# Shaping a minibinder for a Bradyrhizobium betae AMP-dependent synthetase/ligase domain protein

Target sequence: MAMTRKVQDRFMRNLFDAMYRHADEAGDKVAVSDSNGIIHRGELLAKVIGLAADLGPQPGPIGILAPNGIDWVVAQLGCALAGKIVVPLPTFFSSAQLGHIVRTASVGLILTTNEAKQLTEQS

Starting minibinder, 91 residues: MKDDIKEYLKEIFEEIKKKLSDKFKKKLEDFIKEIIKNLDNKSPDDDSSVEDFKKKNQKFVQKIAKTSIELAIPLYSAINFVINFKKLRIS

Co-folded model of the target and the binder:
């Protein structure tokens, strides 16, 4: 899926340009809301930069196992900023399906939340 | 940013479509049209329609995964970008 990766990279670059501009203009405005809360533009950018720095030395593709929402956005953007290949892992997939993906894509690290861990450990 | 998401979806759709049988190609086309309609709709936050949309997305991804997990992952990625991008307040 080389074409899909290039389109995703372009989308992420445009998104980062907008995020930097929005945080500079009005960092205290809401950037993302979900059922668990909100995150402001400046706070979002800070979390994304911090995650990217932590991921910088990590070799190999990064799996993201998280429900939709703020944590997913932070994980996705942090991986993109760090230049990592992202392998999304659906929370509604079985352990066998997830294992197949991890082995096939050579995932080196999985970013997850407590919510996602509970869902996948039961399956 | 809506135009960027539409372009992303269309490019992923074309790549997945090349690898699907004619039967699944039609289902994918109908599914993508519904996603694009949802992006353009002013009422994507209707409680019942949001839950139905999520269930339909998960069912379709699982149907594709039964045929090819390698095709289901890009499809899931595209759907996640749509759902989560609607939560971002970036213009």
């Amino acid at each position: 899926m080389a074409m899909t990766r290039k389109v995703q990279d372009r989308f992420m670059r445009n998104l980062f340009d907008a995020m930097y501009r929005h945080a500079d203009e009005a960092g205290d405005k809401v950037a993302v809301s979900d059922s668990n809360g909100i995150i402001h533009r400046g706070e979002l950018l800070a979390k994304v930069i911090g995650l990217a720095a932590d991921l910088g030395p990590q070799p190999g593709p990064i799996g993201i196992l998280a429900p939709n929402g703020i944590d997913w956005v932070v994980a996705q953007l942090g991986c993109a900023l760090a230049g990592k290949i992202v392998v999304p892992l659906p929370t509604f997939f079985s352990s066998a399906q997830l294992g197949h993906i991890v082995r096939t894509a050579s995932v080196g690290l999985i970013l997850t939340t407590n919510e996602a861990k509970q869902l996948t450990e039961q399956s | 940013m809506k135009d960027d998401i539409k372009e992303y979806l269309k490019e992923i759709f074309e790549e997945i479509k090349k690898k699907l049988s004619d039967k699944f190609k039609k289902k994918l086309e109908d599914f993508i049209k519904e996603i694009i309609k949802n992006l353009d709709n002013k009422s994507p936050d209707d409680d019942s329609s949001v839950e139905d949309f999520k269930k339909k997305n998960q069912k379709f991804v699982q149907k594709i995964a039964k045929t090819s997990i390698e095709l289901a992952i890009p499809l899931y990625s595209a759907i996640n970008f749509v759902i989560n991008f609607k939560k971002l307040r970036i213009s």

The target is an AMP-dependent synthetase/ligase domain-containing protein from Bradyrhizobium betae, possibly just one domain of it. Binder helix 1 lies along target V7 and F11, helix 3 faces target F92 and F93, helix 4 rests on target N68 and W72, and the tail reaches target L15 and H22. All structures here are modeled, so every binding effect is a prediction.

Each mutant is compared with the working design, the best so far, and its substitutions carry forward only if it comes out ahead.

## Helix edges and chain ends

Q: Claim: E15K/E70A binds better than the working design. Agree or disagree?

A: Disagree; predicted binding is about equal. Binder K15 touches target M1 and hydrogen-bonds to T4, which the glutamate only grazed, while A70 gives up a hydrogen bond to target H100. The changes may cancel, or both may be minor.

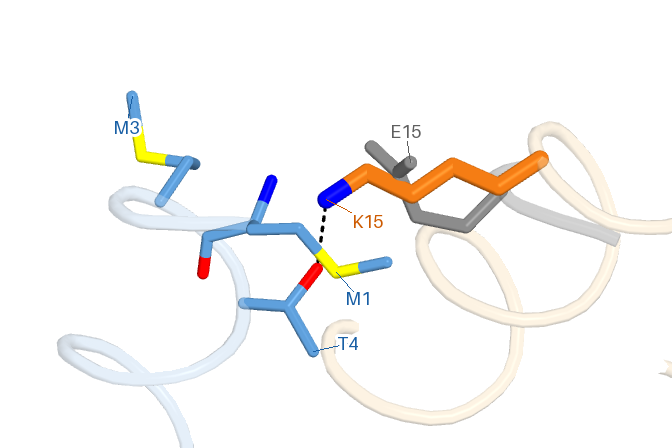
E15K beside target M1, M3 and T4, with the old side chain gray, the new one orange and target residues blue. The close-ups each come from a single predicted structure, whose polar contacts are dashed; only those that persist from model to model count as bonds in the text.

Q: How does binding shift, if at all, with I83E/I90T?

A: It is predicted to shift downward. Binder I83 lay against target N68, and I90 against L15, A18 and H22. Both replacements are more polar and plausibly weaken that packing, but the mutant cannot be placed reliably.

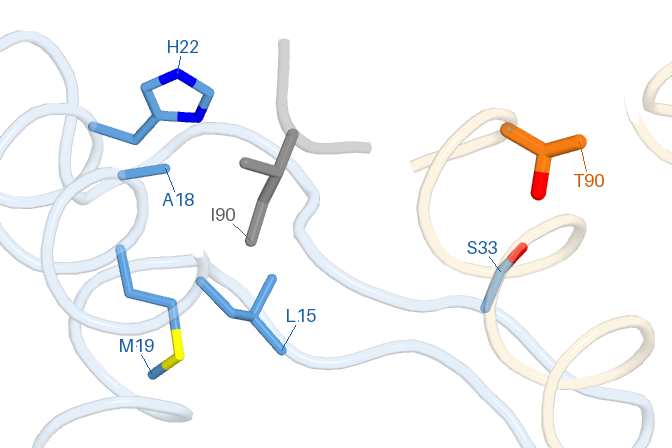
I90T, laid onto the earlier design's pose, near target L15, A18 and H22.

Q: True or false: M1D/I73H would favor binding.

A: False; it is expected to disfavor binding. Binder M1 covered target F11 and L15, and I73 met target P88, P90 and I101. Two hydrophobic side chains go at once, and the uncertain pose leaves their effects unresolved.

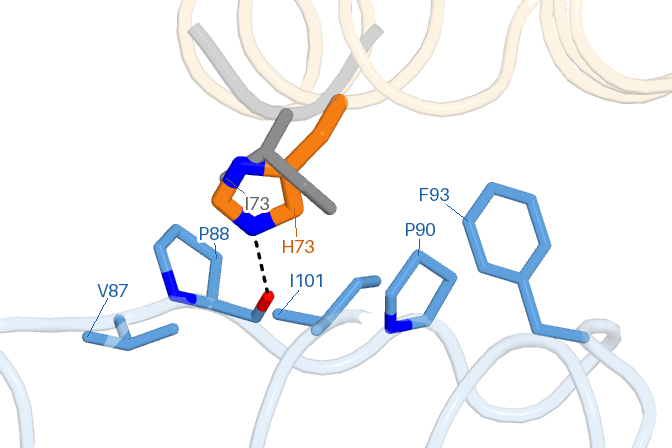
I73H near target P88, P90 and I101.

Q: Does E15A/I69F hurt binding?

A: No, modeled binding is essentially unchanged. Binder position 15 stays marginal. F69 keeps the isoleucine's contacts with target H100 and I101 but loses Q97, so the ring seems tolerated without adding anything.

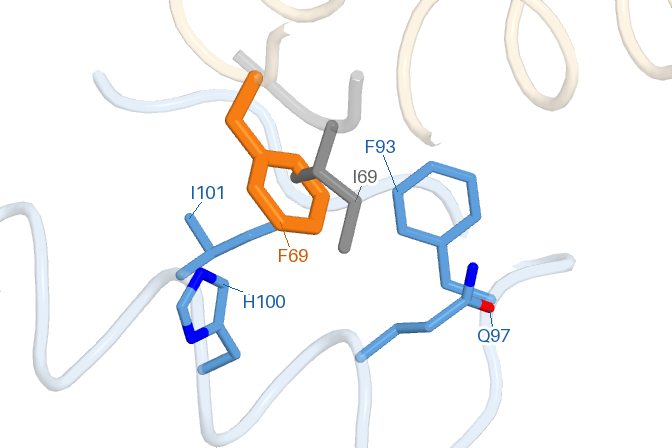
I69F with target F93, Q97, H100 and I101.

## Helix 4 and the surrounding rim

Q: Is K19W/F85I likely to gain or lose affinity?

A: Neither; predicted affinity holds. Binder K19 hardly reached target M1, and W19 finds no lasting partner. I85 only brushes target F11 and L15, which the phenylalanine covered. New contacts, including binder D4's hydrogen bond to target N14, may compensate.

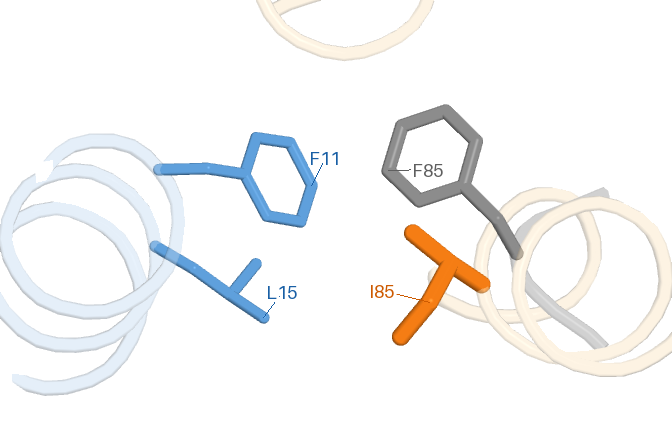
F85I beside target F11 and L15.

Q: Claim: I16Y/K87Y is the better binder. Agree or disagree?

A: Disagree; the two are computed to be about level. Binder position 16 remains peripheral. Y87 improves on lysine's glancing contacts, meeting target D34, N68 and G69 and making a backbone hydrogen bond with S33. However, binder L88 loses target V32 and binder I90 loses target L15, perhaps offsetting this.

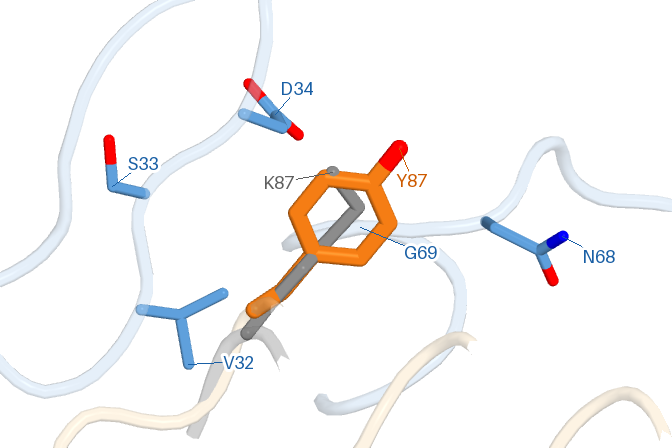
K87Y among target S33, D34, N68 and G69.

Q: Which way, if any, does K19Q/E70L move binding?

A: No real shift is predicted. Binder Q19 makes no persistent contact, and L70 exchanges the hydrogen bond to target H100 for packing on T104. That bond has now gone twice without a net penalty, suggesting it is dispensable.

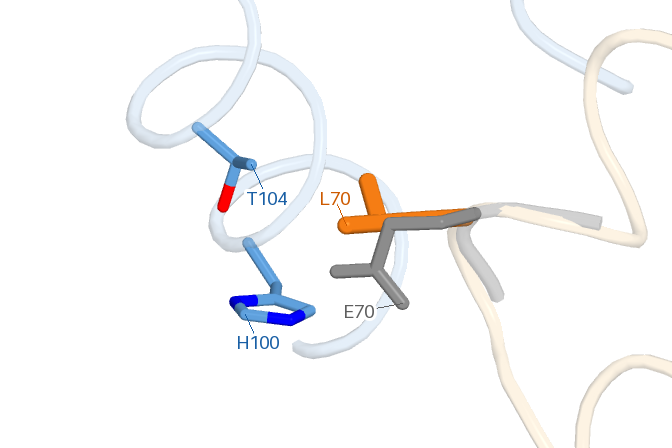
E70L near target H100 and T104.

## Helices 1 and 3

Q: True or false: Y8L/Q58P would favor binding.

A: False; weaker binding is predicted. Binder Y8 rested on target V7 and Q8, and Q58 on target F92. Leucine offers less surface, and proline, lacking a backbone NH, may distort helix 3. Neither explanation can be checked, since the pose is unreliable.

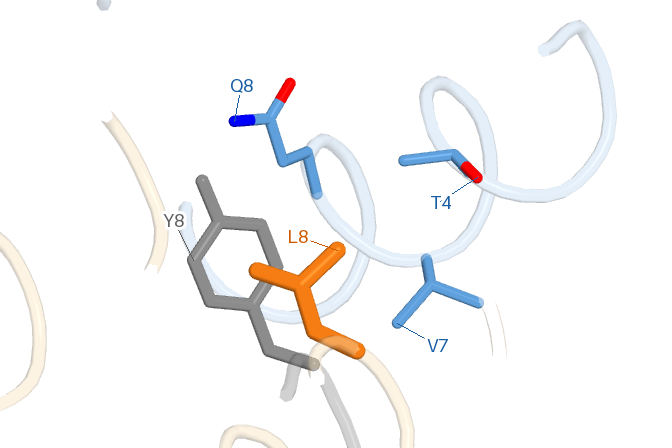
Y8L beside target T4, V7 and Q8.

Q: Does Q62K/R89P hurt binding?

A: No, it is expected to change little. Binder K62 keeps target F92 packing but loses F93 and the hydrogen bonds to F92 and Q97. In the tail, P89 trades a backbone bond with target A31 for one with H22 and lies against A31 and R41. The exchange appears roughly even.

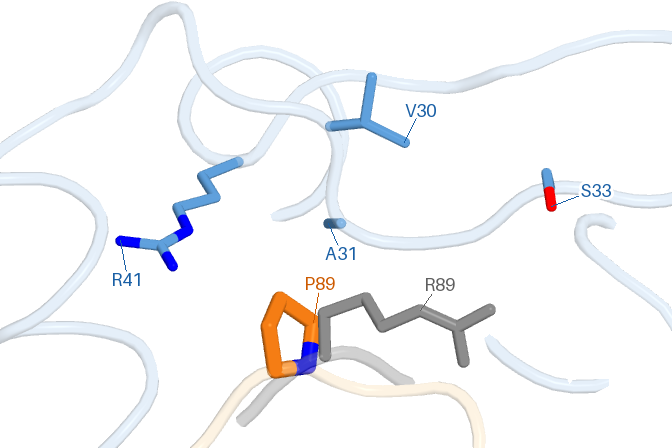
R89P with target V30, A31, S33 and R41.

Q: Should Q62L/I69H gain or lose affinity?

A: It is predicted to lose affinity. Leucine cannot make binder Q62's side-chain hydrogen bonds, and histidine is more polar than I69, which sat by target I101. Since the lysine mutant shed those bonds without a net loss, I69H is a reasonable suspect, though no dependable pose emerges to confirm it.

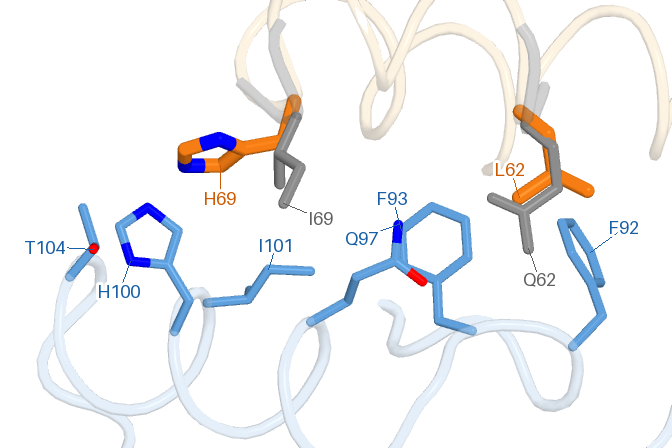
Q62L and I69H near target F92, F93, Q97, H100 and I101.

Q: Claim: I5L/Q58E binds better than the working design. Agree or disagree?

A: Agree, it is predicted to bind better and becomes the working design. Binder L5 still meets target F11, and E58 still meets target F92. Nearby, binder M1 and D4 pick up target N14, and E7 picks up V7. Helix 1 may seat better, but the N14 contacts also arose in neutral mutants, so the gain is not clearly explained.

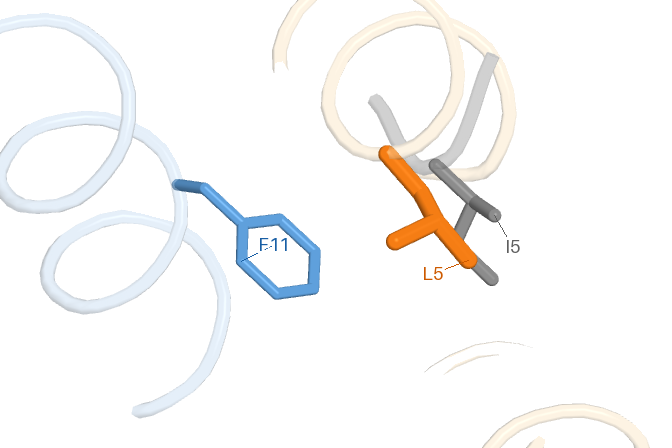
I5L against target F11.

Q: Can you tell how binding shifts with E11L/K54E?

A: It shifts upward in the model, and both substitutions are kept. Binder E11 only skimmed target M3, T4 and V7, whereas L11 packs against all three. Leucine plausibly suits this largely nonpolar patch better than a charge does. Binder position 54 still just grazes target N68, but its share cannot be separated out.

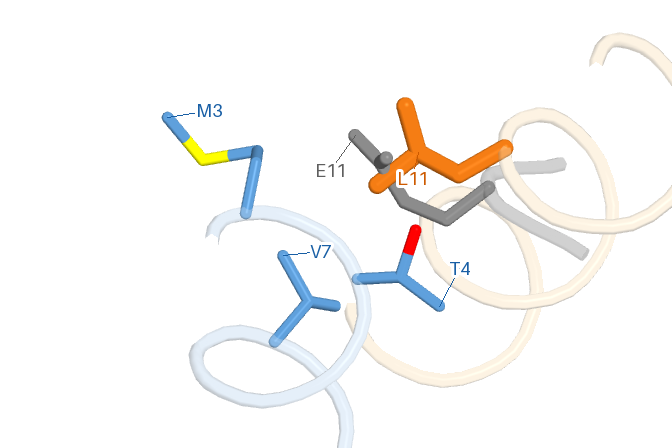
E11L against target M3, T4 and V7.

## Around target F11, N68 and P90

Q: True or false: L5I/N84Y would favor binding.

A: False; it is computed to disfavor binding. Restoring binder I5 preserves contact with target F11. Binder N84 hydrogen-bonded to target N68 and the G69 backbone, but Y84 keeps only packing on W72, which binder F81 loses. A small amide probably fits better here, although the reversal at position 5 may also cost something.

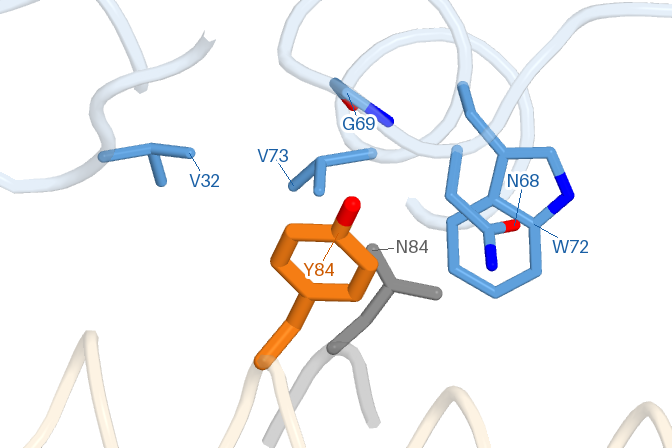
N84Y among target N68, G69, W72 and V73.

Q: Does M1D/E51Q hurt binding?

A: Yes, a large loss is predicted, and the pose becomes uncertain. Binder E51 had no stable partner, while M1 covered target F11, N14 and L15. Both mutants carrying M1D fall behind, suggesting that a short, charged side chain is ill-suited to this mostly hydrophobic surface.

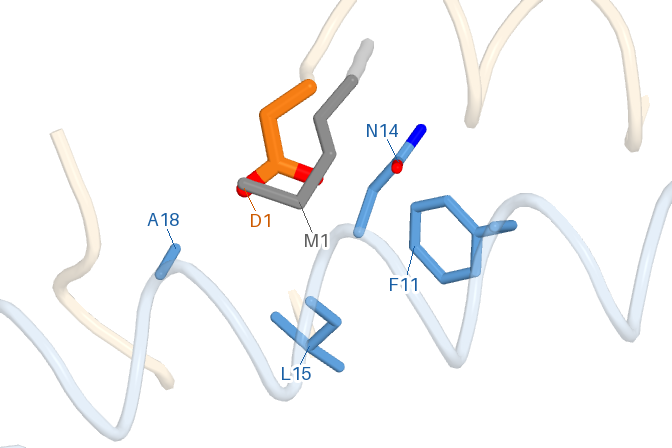
M1D near target F11, N14 and L15.

Q: Is E54Q/I73L likely to gain or lose affinity?

A: Neither; modeled affinity stays about the same. Binder Q54 remains at the fringe of target N68, and L73 reproduces isoleucine's contacts with target P88, P90 and I101. Binder N80 gains a hydrogen bond to target N68 without evident benefit.

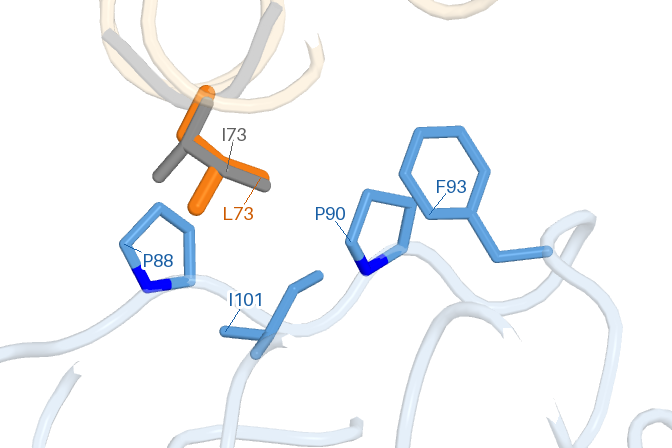
I73L with target P88, P90 and I101.

## The tail and the helix 3 face

Q: Claim: F85V/I90V is the better binder. Agree or disagree?

A: Disagree; it is expected to bind worse. Binder V85 still touches target F11, but V90 keeps only target L15, losing A18 and H22. Because the earlier F85I mutant held level, shortening position 90 looks the likelier cause, though both side chains shrink.

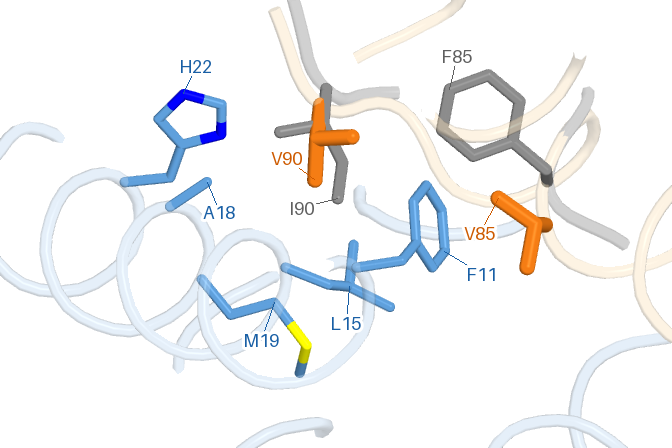
F85V and I90V beside target F11, L15, A18 and H22.

Q: How does binding shift, if at all, with D47E/I73H?

A: It is predicted to shift far upward, giving a new working design. Binder E47 reaches target S33, where aspartate had no consistent contact. H73 leaves the P88, P90 and I101 patch of the target, and binder I69 takes over P90. Binder E54 now hydrogen-bonds to target N68, while A65 gains target F92 as E58 and V61 lose it.

Helix 3 appears to reseat, though neither substitution can claim the credit alone. I73H also belonged to an earlier losing pair, so M1D, or the different background, may explain that loss.

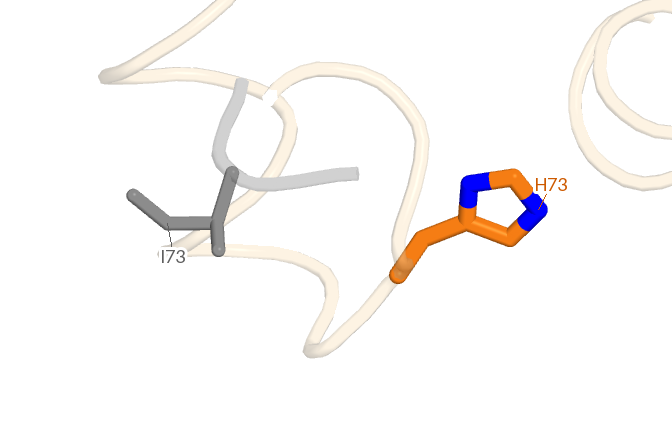
I73H, with the old binder laid onto the new pose and no target residue close enough to be drawn.

Q: True or false: K87R/I90L would favor binding.

A: False; predicted binding is much worse. Binder R87 settles on target G69, which lysine only brushed. L90 retains target L15 and H22 but loses A18 and M19, and binder S91 loses its backbone bond to target R21. Isoleucine's branching may position the tail, although arginine could contribute to the loss.

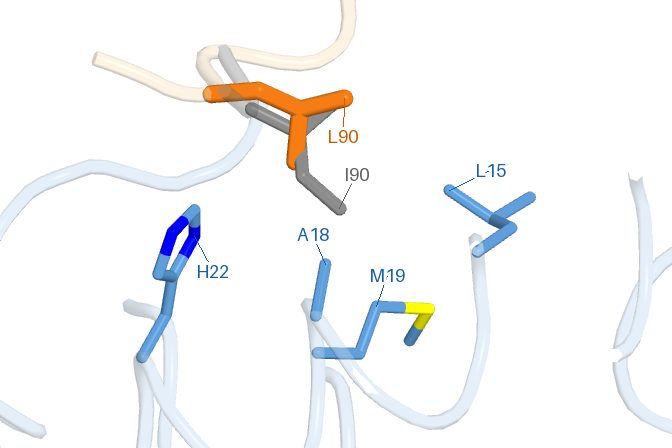
I90L with target L15, A18, M19 and H22.

## What the target wants

The best design carries I5L/E11L/D47E/K54E/Q58E/I73H. It is predicted to bind far better than the start, with a confidently modeled interface.

Final sequence: MKDDLKEYLKLIFEEIKKKLSDKFKKKLEDFIKEIIKNLDNKSPDDESSVEDFEKKNEKFVQKIAKTSIELAHPLYSAINFVINFKKLRIS

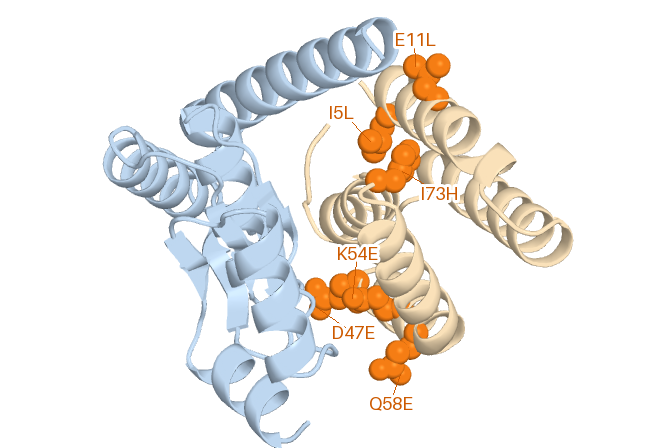
The final complex, with the target pale blue, the binder pale orange and side chains that differ from the start as orange spheres.

The predictions favor hydrophobic cover for the target's first helix: binder M1, L5, F81 and F85 around target F11, binder Y8 by target T4 and Q8, and binder L11 on target M3 and V7. They also favor isoleucine at binder position 90, against target L15, A18, M19 and H22. Every mutant replacing it does worse.

Target N68 takes hydrogen bonds from binder N84, N80 and E54. Nonpolar packing from binder A65, I69 and Y76 covers the region around target P90, F92 and F93. Binder E47 and H73 are favored as a pair, while positions 15, 16, 19 and 70 appear permissive.

The predictions argue against aspartate at binder position 1, a bulky ring at 84, and smaller or differently branched side chains at 90, with weaker warnings about proline at 58 and histidine at 69. All these substitutions come in pairs, so each preference remains an inference.